The binder covers a patch of bacterial tRNA-specific adenosine deaminase made of a stretch of loop and a neighboring helix, where aromatic and nonpolar side chains lie among charged ones. It meets this surface with two helices of its own. All structures here are computed, so read every effect on binding as a prediction rather than a measurement.

Target sequence: MVLFSASDRQYMQKALTLAKRAGKLGEVPVGALLVDETGKLMGSGYNRSIAASDPTAHAEMNAMRQAAAATGNYRLTGSTLYVTLEPCPMCAGALVWARIKRVVFGAYDPKAGALGSTMDLSVLTSLNHHPEVQGGLMADECAQLLKEFFAKRRKSK

Starting binder: DDDDDDDDEEEERRLIRIIQQLFPRAMRHTTDEEERARIRKAAWDVLYEDGDDEELIAYLRRVLAR

In silico complex, binder last:
């Protein structure tokens, strides 16, 4: 069942554009956008792990860091995170600490996804925050971008 | 050659969309950890590698029919 608004689709399209930018730079093509309760952009990011020499420089982390710096607060309450790929355990944990209200992701990640695929940190009762989580928005487009990127890697010899 | 490529890409996106809808449901439906691992491996192989999308869709539908 799809519970996504036209605005949700517009924000995910922007995240997908950022994902494509990461791919063109040789990074795994994941993009993220963080908006507040009024729909105002708080931060954005794309995967830069290679360029930044930083194993934590995932799209979600970069978007949250940008938003936290701009607001002067690591608590990003009331916000919605849009990301083109299901967050891994690192990013899922980080968005819990950031108090993200709602996470909307595109493609599921059967290997590393921590919001349903391998585990679900959003329902871990020992944690003190549980974002609303909705996956599958523009999932075909988000997944195809990743599939094309990995195919190029296999052929790059 | 563009028209053929567009048709193949459209069909691939359609199959990917079906798998993206079925995969999370199959994971919620399945409690056996070994089968869950098989489902995750098969889904990864099809979505992001060279797995057989038609075979996976048929498998996921059988899981959901249980």
């Amino acid at each position: 069942m799809v519970l996504f608004s036209a605005s949700d689709r517009q924000y995910m399209q922007k995240a997908l554009t950022l994902a494509k930018r990461a791919g063109k730079l040789g990074e795994v093509p994941v993009g993220a956008l963080l908006v507040d309760e009024t729909g105002k952009l708080m931060g954005s990011g794309y995967n830069r792990s290679i360029a930044a020499s930083d194993p934590t420089a995932h799209a979600e982390m970069n978007a949250m860091r940008q938003a936290a710096a701009a607001t002067g607060n690591y608590r990003l309450t009331g916000s919605t995170l849009y990301v083109t790929l299901e967050p891994c355990p690192m990013c899922a944990g980080a968005l819990v600490w950031a108090r993200i209200k709602r996470v909307v992701f595109g493609a599921y990640d059967p290997k590393a996804g921590a919001l349903g695929s391998t585990m679900d940190l959003s329902v871990l009762t020992s944690l003190n925050h549980h974002p609303e989580v909705q996956g599958g928005l523009m999932a075909d487009e988000c997944a195809q971008l990743l599939k094309e990127f990995f195919a190029k890697r296999r052929k790059s010899k | 050659d563009d028209d053929d490529d567009d048709d193949d890409e459209e069909e691939e996106r359609r199959l990917i969309r079906i798998i993206q809808q079925l995969f999370p449901r199959a994971m919620r439906h399945t409690t056996d950890e070994e089968e869950r691992a098989r489902i995750r491996k098969a889904a990864w192989d099809v979505l992001y590698e060279d797995g057989d999308d038609e075979e996976l869709i048929a498998y996921l539908r059988r899981v959901l029919a249980r």

Below, residues numbered above 100 belong to the target and all others to the binder. Each mutant is built on and compared with the current lead, initially the starting binder.

## Mutant 1: Phe23Val

What does Phe23Val do in the binder's first helix? It is predicted to diminish binding sharply. Phe23 rests against the target's Tyr108, Pro110 and Ser117, whereas the mutant has no reliable bound structure. Valine is probably too short to cover that loop.

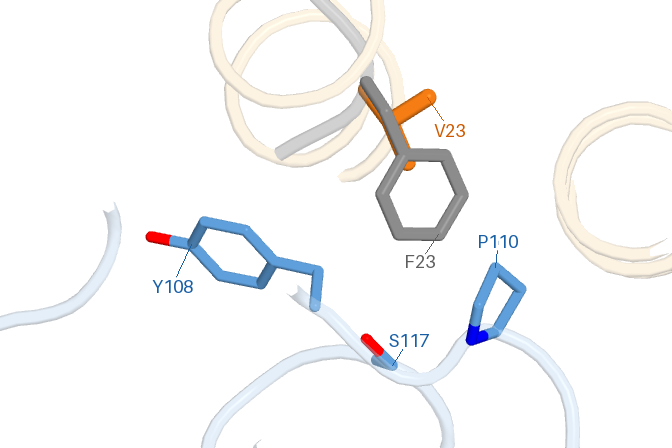
Phe23Val overlaid on the lead's pose by target Tyr108, Pro110 and Ser117, with the old side chain gray, the new one orange and target residues blue. Only one of the repeated predictions is pictured each time, with dashes for its possible hydrogen bonds; some don't hold up in repeat predictions, and the text doesn't count them.

## Mutant 2: Arg40Phe

How does Arg40Phe fare in the second helix? Predicted binding is much weaker. Arg40 lies along the target's Pro110 and Thr118, and with phenylalanine the binder cannot be placed with confidence. A rigid ring may be unable to follow the surface as flexible arginine does.

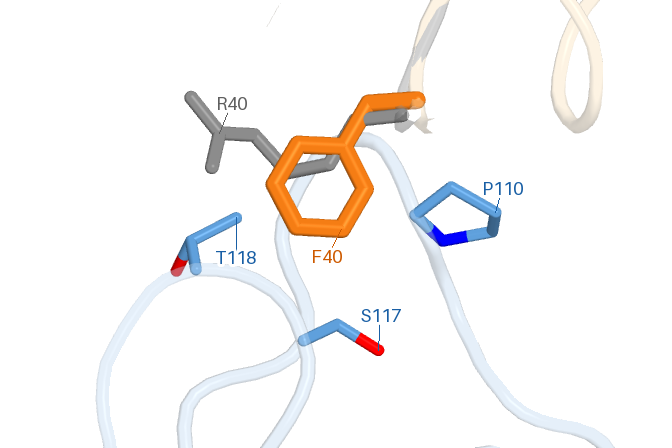
Arg40Phe overlaid on the lead's pose, with target Pro110, Ser117 and Thr118.

## Mutant 3: Phe23Tyr

What comes of adding a hydroxyl with Phe23Tyr? It is predicted to boost binding. The ring stays against the target's Tyr108 and Pro110, and the residue now hydrogen-bonds to Ser117. Elsewhere, binder Arg36 gains a hydrogen bond to the Ser117 backbone, and Tyr48 meets target Lys147. Tyrosine seems to suit a site with both nonpolar and polar parts. This mutant becomes the current lead.

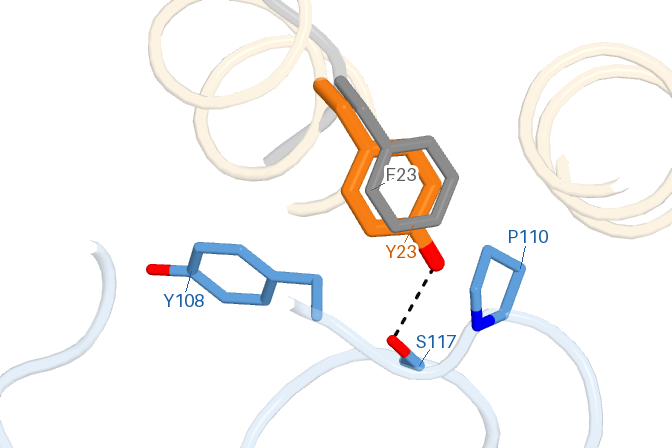
Phe23Tyr with target Tyr108, Pro110 and Ser117.

## Mutant 4: Arg40Ala

What happens when Arg40Ala shortens the side chain? The calculation strongly disfavors it. In the current lead, Arg40 spans the target's Pro110, Ser117 and Thr118. Alanine likely falls short of that surface, and no dependable complex emerges.

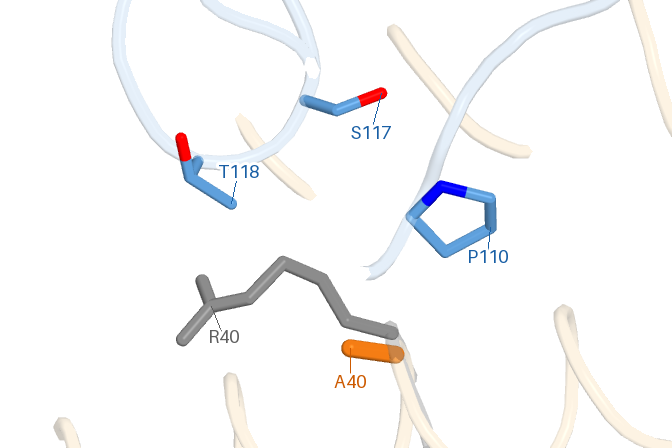
Arg40Ala with target Pro110, Ser117 and Thr118.

## Mutant 5: Arg40Tyr

And a polar ring in the same place, Arg40Tyr? This is predicted to be very harmful. Arginine's fit along the target loop gives way to an uncertain placement. With small and aromatic replacements both faring poorly, bulk alone does not appear to be the requirement.

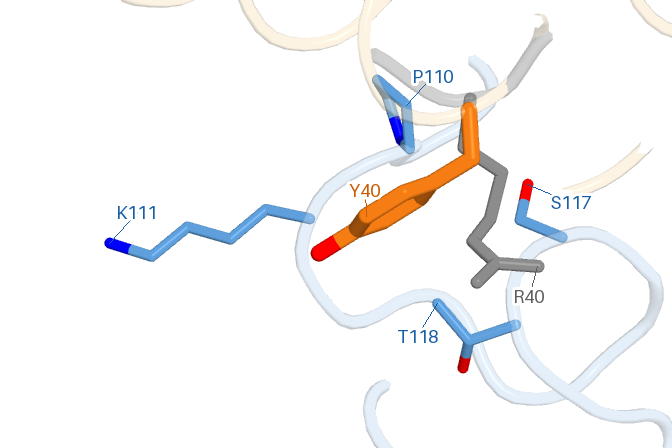
Arg40Tyr with target Pro110, Lys111, Ser117 and Thr118.

## Mutant 6: Glu49Asp

What is the effect of Glu49Asp, in the loop after the second helix? Predicted binding is about the same. Both acids form a salt bridge with the target's Arg154, whose flexibility may accommodate the shorter partner. The current lead keeps Glu49.

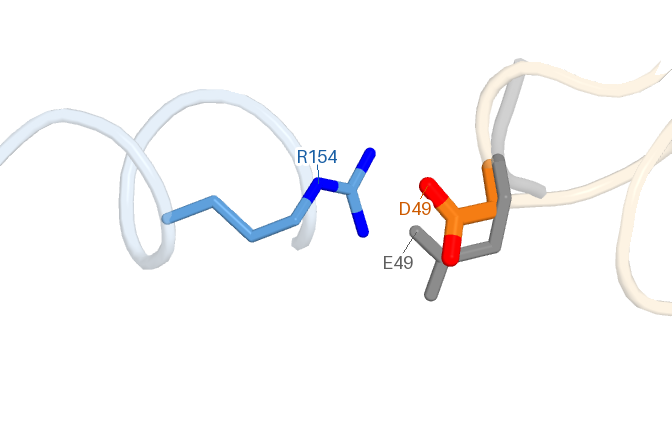
Glu49Asp with target Arg154.

## Mutant 7: Tyr23Trp

How does the larger ring of Tyr23Trp perform? Predicted binding is far weaker. Tryptophan still touches the target's Tyr108, Pro110 and Ser117, but the hydrogen bonds from binder residues 23 and 36 to Ser117 disappear, as does the contact of Tyr48 with Lys147. Binder Arg13 and Ile16 gain contacts with Asp140 and Gln144, respectively, apparently without compensating. The bulkier ring may shift how the binder sits.

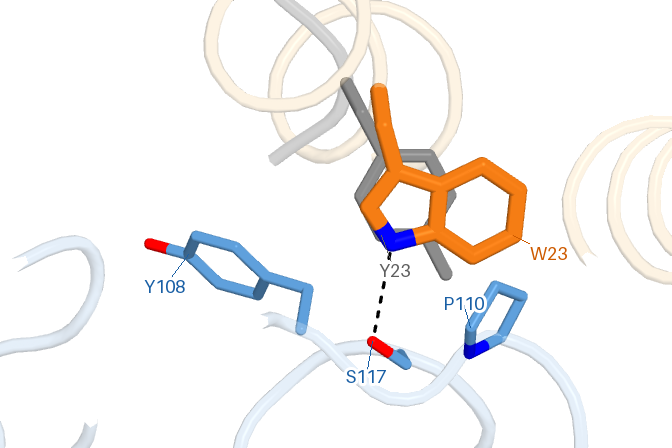
Tyr23Trp with target Tyr108, Pro110 and Ser117.

## Mutant 8: Arg13Lys

What follows from Arg13Lys in the first helix? It is predicted to be harmless, with no real gain. Arg13 forms a salt bridge with the target's Asp140, while lysine only grazes that residue. The pairing therefore seems dispensable. Arg13 stays.

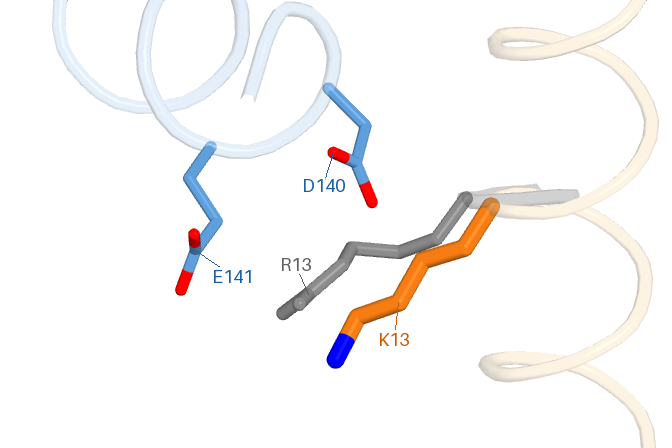
Arg13Lys with target Asp140 and Glu141.

## Mutant 9: Met27Tyr

What does Met27Tyr do farther along that helix? It is predicted to diminish binding greatly. Met27 only brushes the target's Gly116 and Ser117, yet tyrosine leaves the binder without a convincing placement. Such light contacts do not explain the loss, though a stiff ring might crowd the loop.

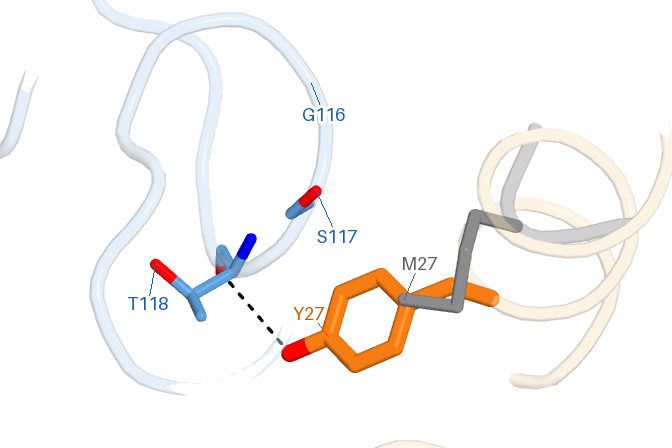
Met27Tyr with target Gly116, Ser117 and Thr118.

## Mutant 10: Arg38Leu/Val46Ala

How does Arg38Leu/Val46Ala fare, with both substitutions in the second helix? Predicted binding is much stronger. Neither residue at 38 has a lasting contact with the target. Val46 just skims target Lys147, while Ala46 hydrogen-bonds to it through the backbone. Binder Asp53 gains a salt bridge to Lys147, Arg13 rests on Asp140 and Ile16 on Gln144, although Tyr48 loses its Lys147 contact.

Alanine favors helices more than valine does and might let this one settle better, but neither substitution is tested alone, so the credit cannot be divided. Both enter the current lead.

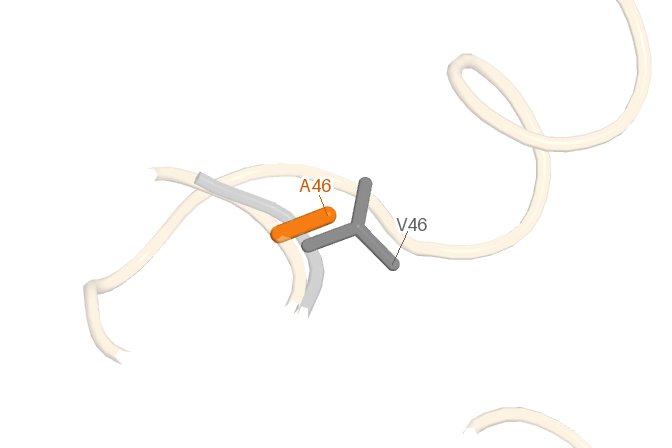
The Val46Ala substitution, with no target residue close enough to be drawn.

## Mutant 11: Glu49Lys

What does reversing a charge with Glu49Lys bring? Predicted binding hardly changes. The salt bridge to target Arg154 is lost, lysine makes only glancing contact with Lys147 and Arg154, and binder Tyr48 picks up Pro110. The bridge probably contributes little, as is common for exposed ion pairs. Glu49 is retained.

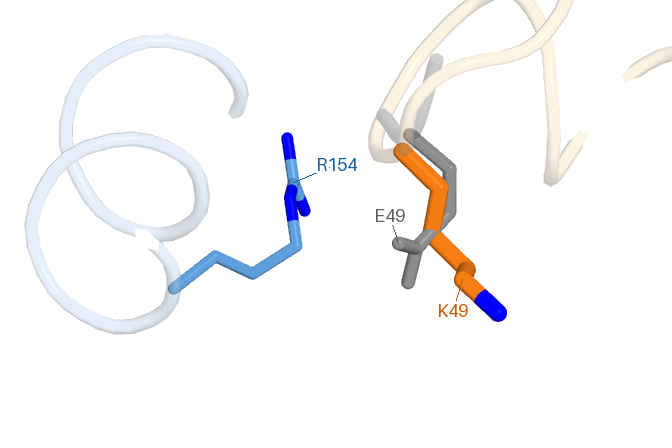
Glu49Lys with target Arg154.

## Mutant 12: Arg40Lys/Leu47Asn

What is the result of Arg40Lys/Leu47Asn in the second helix? The pair is strongly disfavored by the calculation. Both original residues press on the target's Pro110, with Arg40 also reaching Ser117 and Thr118, and the mutant yields no trustworthy complex. Lysine keeps the charge but lacks arginine's flat tip, while asparagine puts a polar group by a nonpolar ring. Either could be responsible.

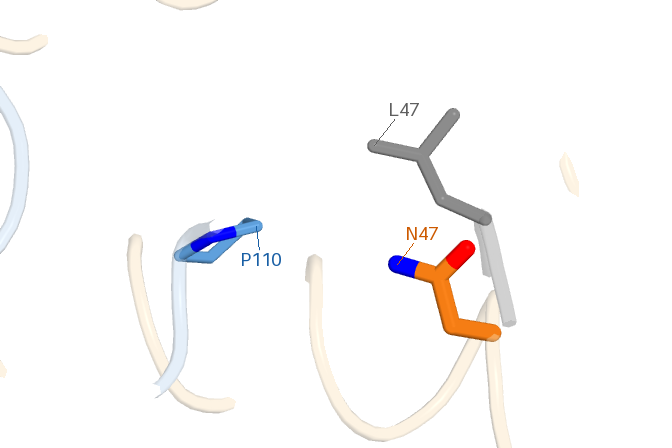
Leu47Asn overlaid on the lead's pose, with target Pro110.

## Mutant 13: Tyr48Asp

How about Tyr48Asp, at the end of the second helix? Predicted binding is far weaker. Tyr48 hydrogen-bonds to the backbone of target Tyr108 and nestles against Ala143, Leu146 and Phe150, tying loop and helix together. With aspartate the binder's position is uncertain, plausibly because a short, charged side chain cannot fill this nonpolar site.

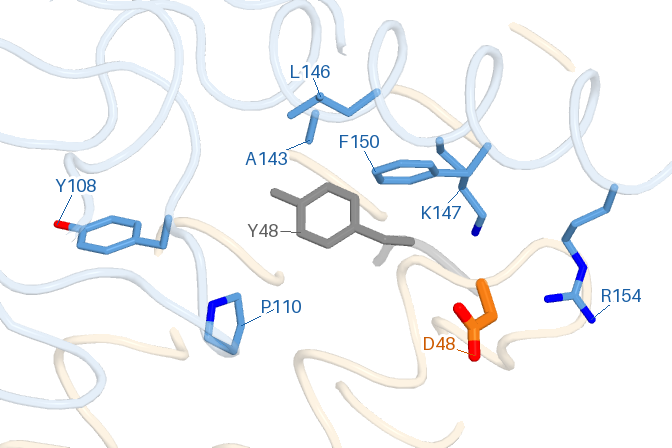
Tyr48Asp overlaid on the lead's pose, with target Tyr108, Ala143, Leu146 and Phe150 among those drawn.

## Mutant 14: Ala43Pro/Ala46Leu

What does Ala43Pro/Ala46Leu do to the second helix? It is predicted to be highly harmful. Ala43 sits against target Pro110 and Ala46 makes a backbone hydrogen bond to Lys147, but the mutant has no credible bound arrangement. Proline may distort the helix, or leucine may be too large; the two effects are not separated.

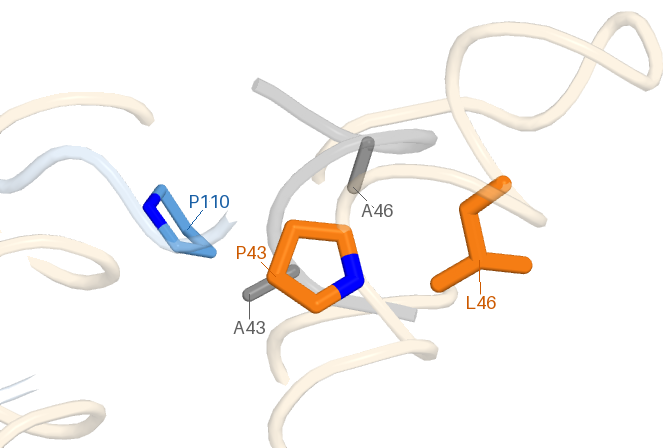
Ala43Pro/Ala46Leu overlaid on the lead's pose, with target Pro110.

## Mutant 15: Gln20Ala

What happens with Gln20Ala in the first helix? It is predicted to be helpful. Gln20 contacts the target's Ala107 and Ala139 and hydrogen-bonds to the Tyr108 backbone, whereas alanine is only just in reach of Tyr108 and Ala139. Binder Ile16 trades Gln144 for Ala143, and Asp53 loses its salt bridge to Lys147.

These contacts do not readily explain the gain. Alanine may relieve crowding or avoid the cost of burying a polar amide. The mutant becomes the current lead.

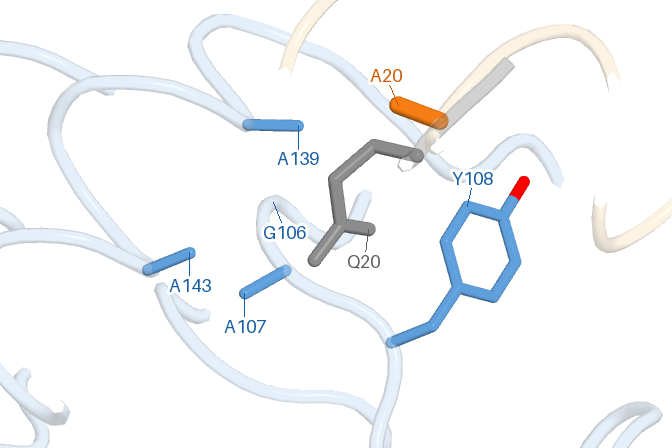
Gln20Ala with target Ala107, Tyr108, Ala139 and Ala143.

## Mutant 16: Arg13His

How does Arg13His compare? The calculation is essentially indifferent. Histidine rests on target Asp140, as arginine does, and adds a hydrogen bond to it, while binder Ile16 loses contact with Ala143. Position 13 again looks tolerant, and the current lead keeps arginine.

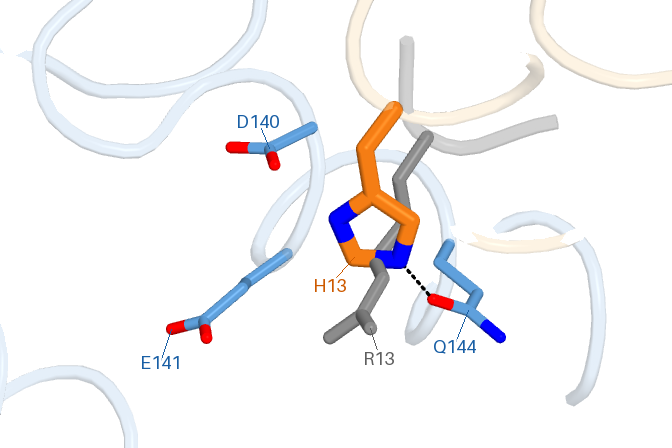
Arg13His with target Asp140, Glu141 and Gln144.

## Mutant 17: Tyr23Ala

What is the effect of Tyr23Ala? It is predicted to diminish binding severely. The ring that covers target Tyr108 and Pro110 is removed along with the hydroxyl that bonds to Ser117, and no reliable complex results. As with valine, the side chain is probably too small.

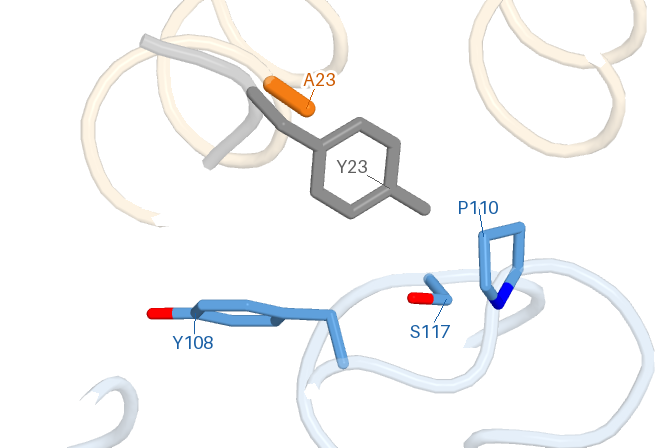
Tyr23Ala overlaid on the lead's pose, with target Tyr108, Pro110 and Ser117.

## Mutant 18: Arg13Glu/Tyr48Arg

How does Arg13Glu/Tyr48Arg, one substitution in each helix, turn out? Predicted binding is much weaker, and the binder's placement is doubtful. Glutamate could repel target Asp140, which Arg13 touches. Arginine at 48 gives up tyrosine's fit against Ala143, Leu146, Lys147 and Phe150 and its bond to the Tyr108 backbone. The Tyr48Asp result makes position 48 suspect, but either substitution could contribute.

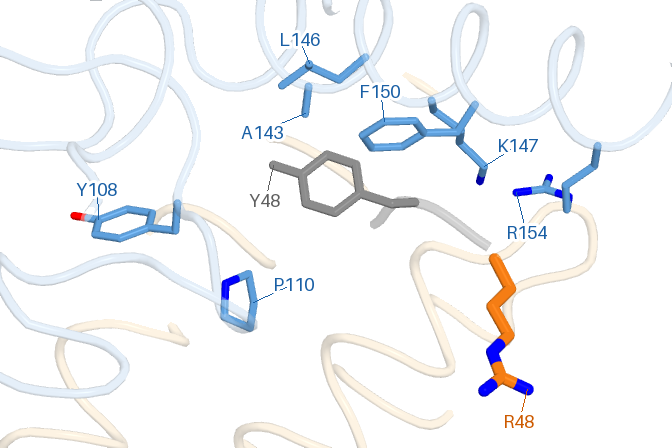
Tyr48Arg overlaid on the lead's pose, with target Tyr108, Ala143, Leu146, Lys147 and Phe150 among those drawn.

## What this target wants

The best design is mutant 15, carrying Gln20Ala/Phe23Tyr/Arg38Leu/Val46Ala. Its interface is modeled with confidence, and its predicted binding is much stronger than the starting binder's.

Final binder: DDDDDDDDEEEERRLIRIIAQLYPRAMRHTTDEEERALIRKAAWDALYEDGDDEELIAYLRRVLAR

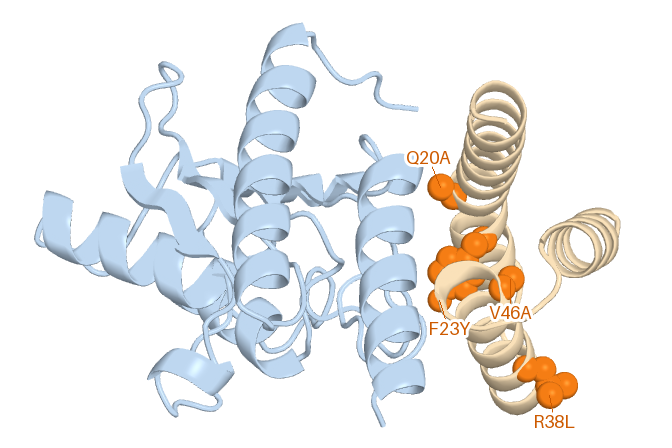
The final complex, with the target pale blue, the binder pale orange and side chains that differ from the start as orange spheres.

The predictions favor a binder that surrounds the target's Pro110. They prefer tyrosine at binder position 23, with its ring on Tyr108 and Pro110 and a hydrogen bond to Ser117. They favor long, flexible arginine at 40 along Pro110, Ser117 and Thr118, and tyrosine at 48 between the loop and the helix bearing Phe150. Binder Ala43, Trp44 and Leu47 complete the nonpolar cover, though none is tested alone.

Nearby, the calculation prefers alanine to glutamine at 20, methionine to tyrosine at 27, and Leu38 with Ala46 as a pair. Binder Glu12 and Arg17 keep salt bridges to target Lys147 and Asp140, but their value is untested. The outer positions allow some freedom: arginine, lysine or histidine at 13, and either charge at 49.

The predictions advise against small residues or tryptophan at 23, alanine or aromatic rings at 40, and aspartate at 48. Proline at 43, asparagine at 47 and arginine at 48 also warrant caution, although each appears only alongside another substitution.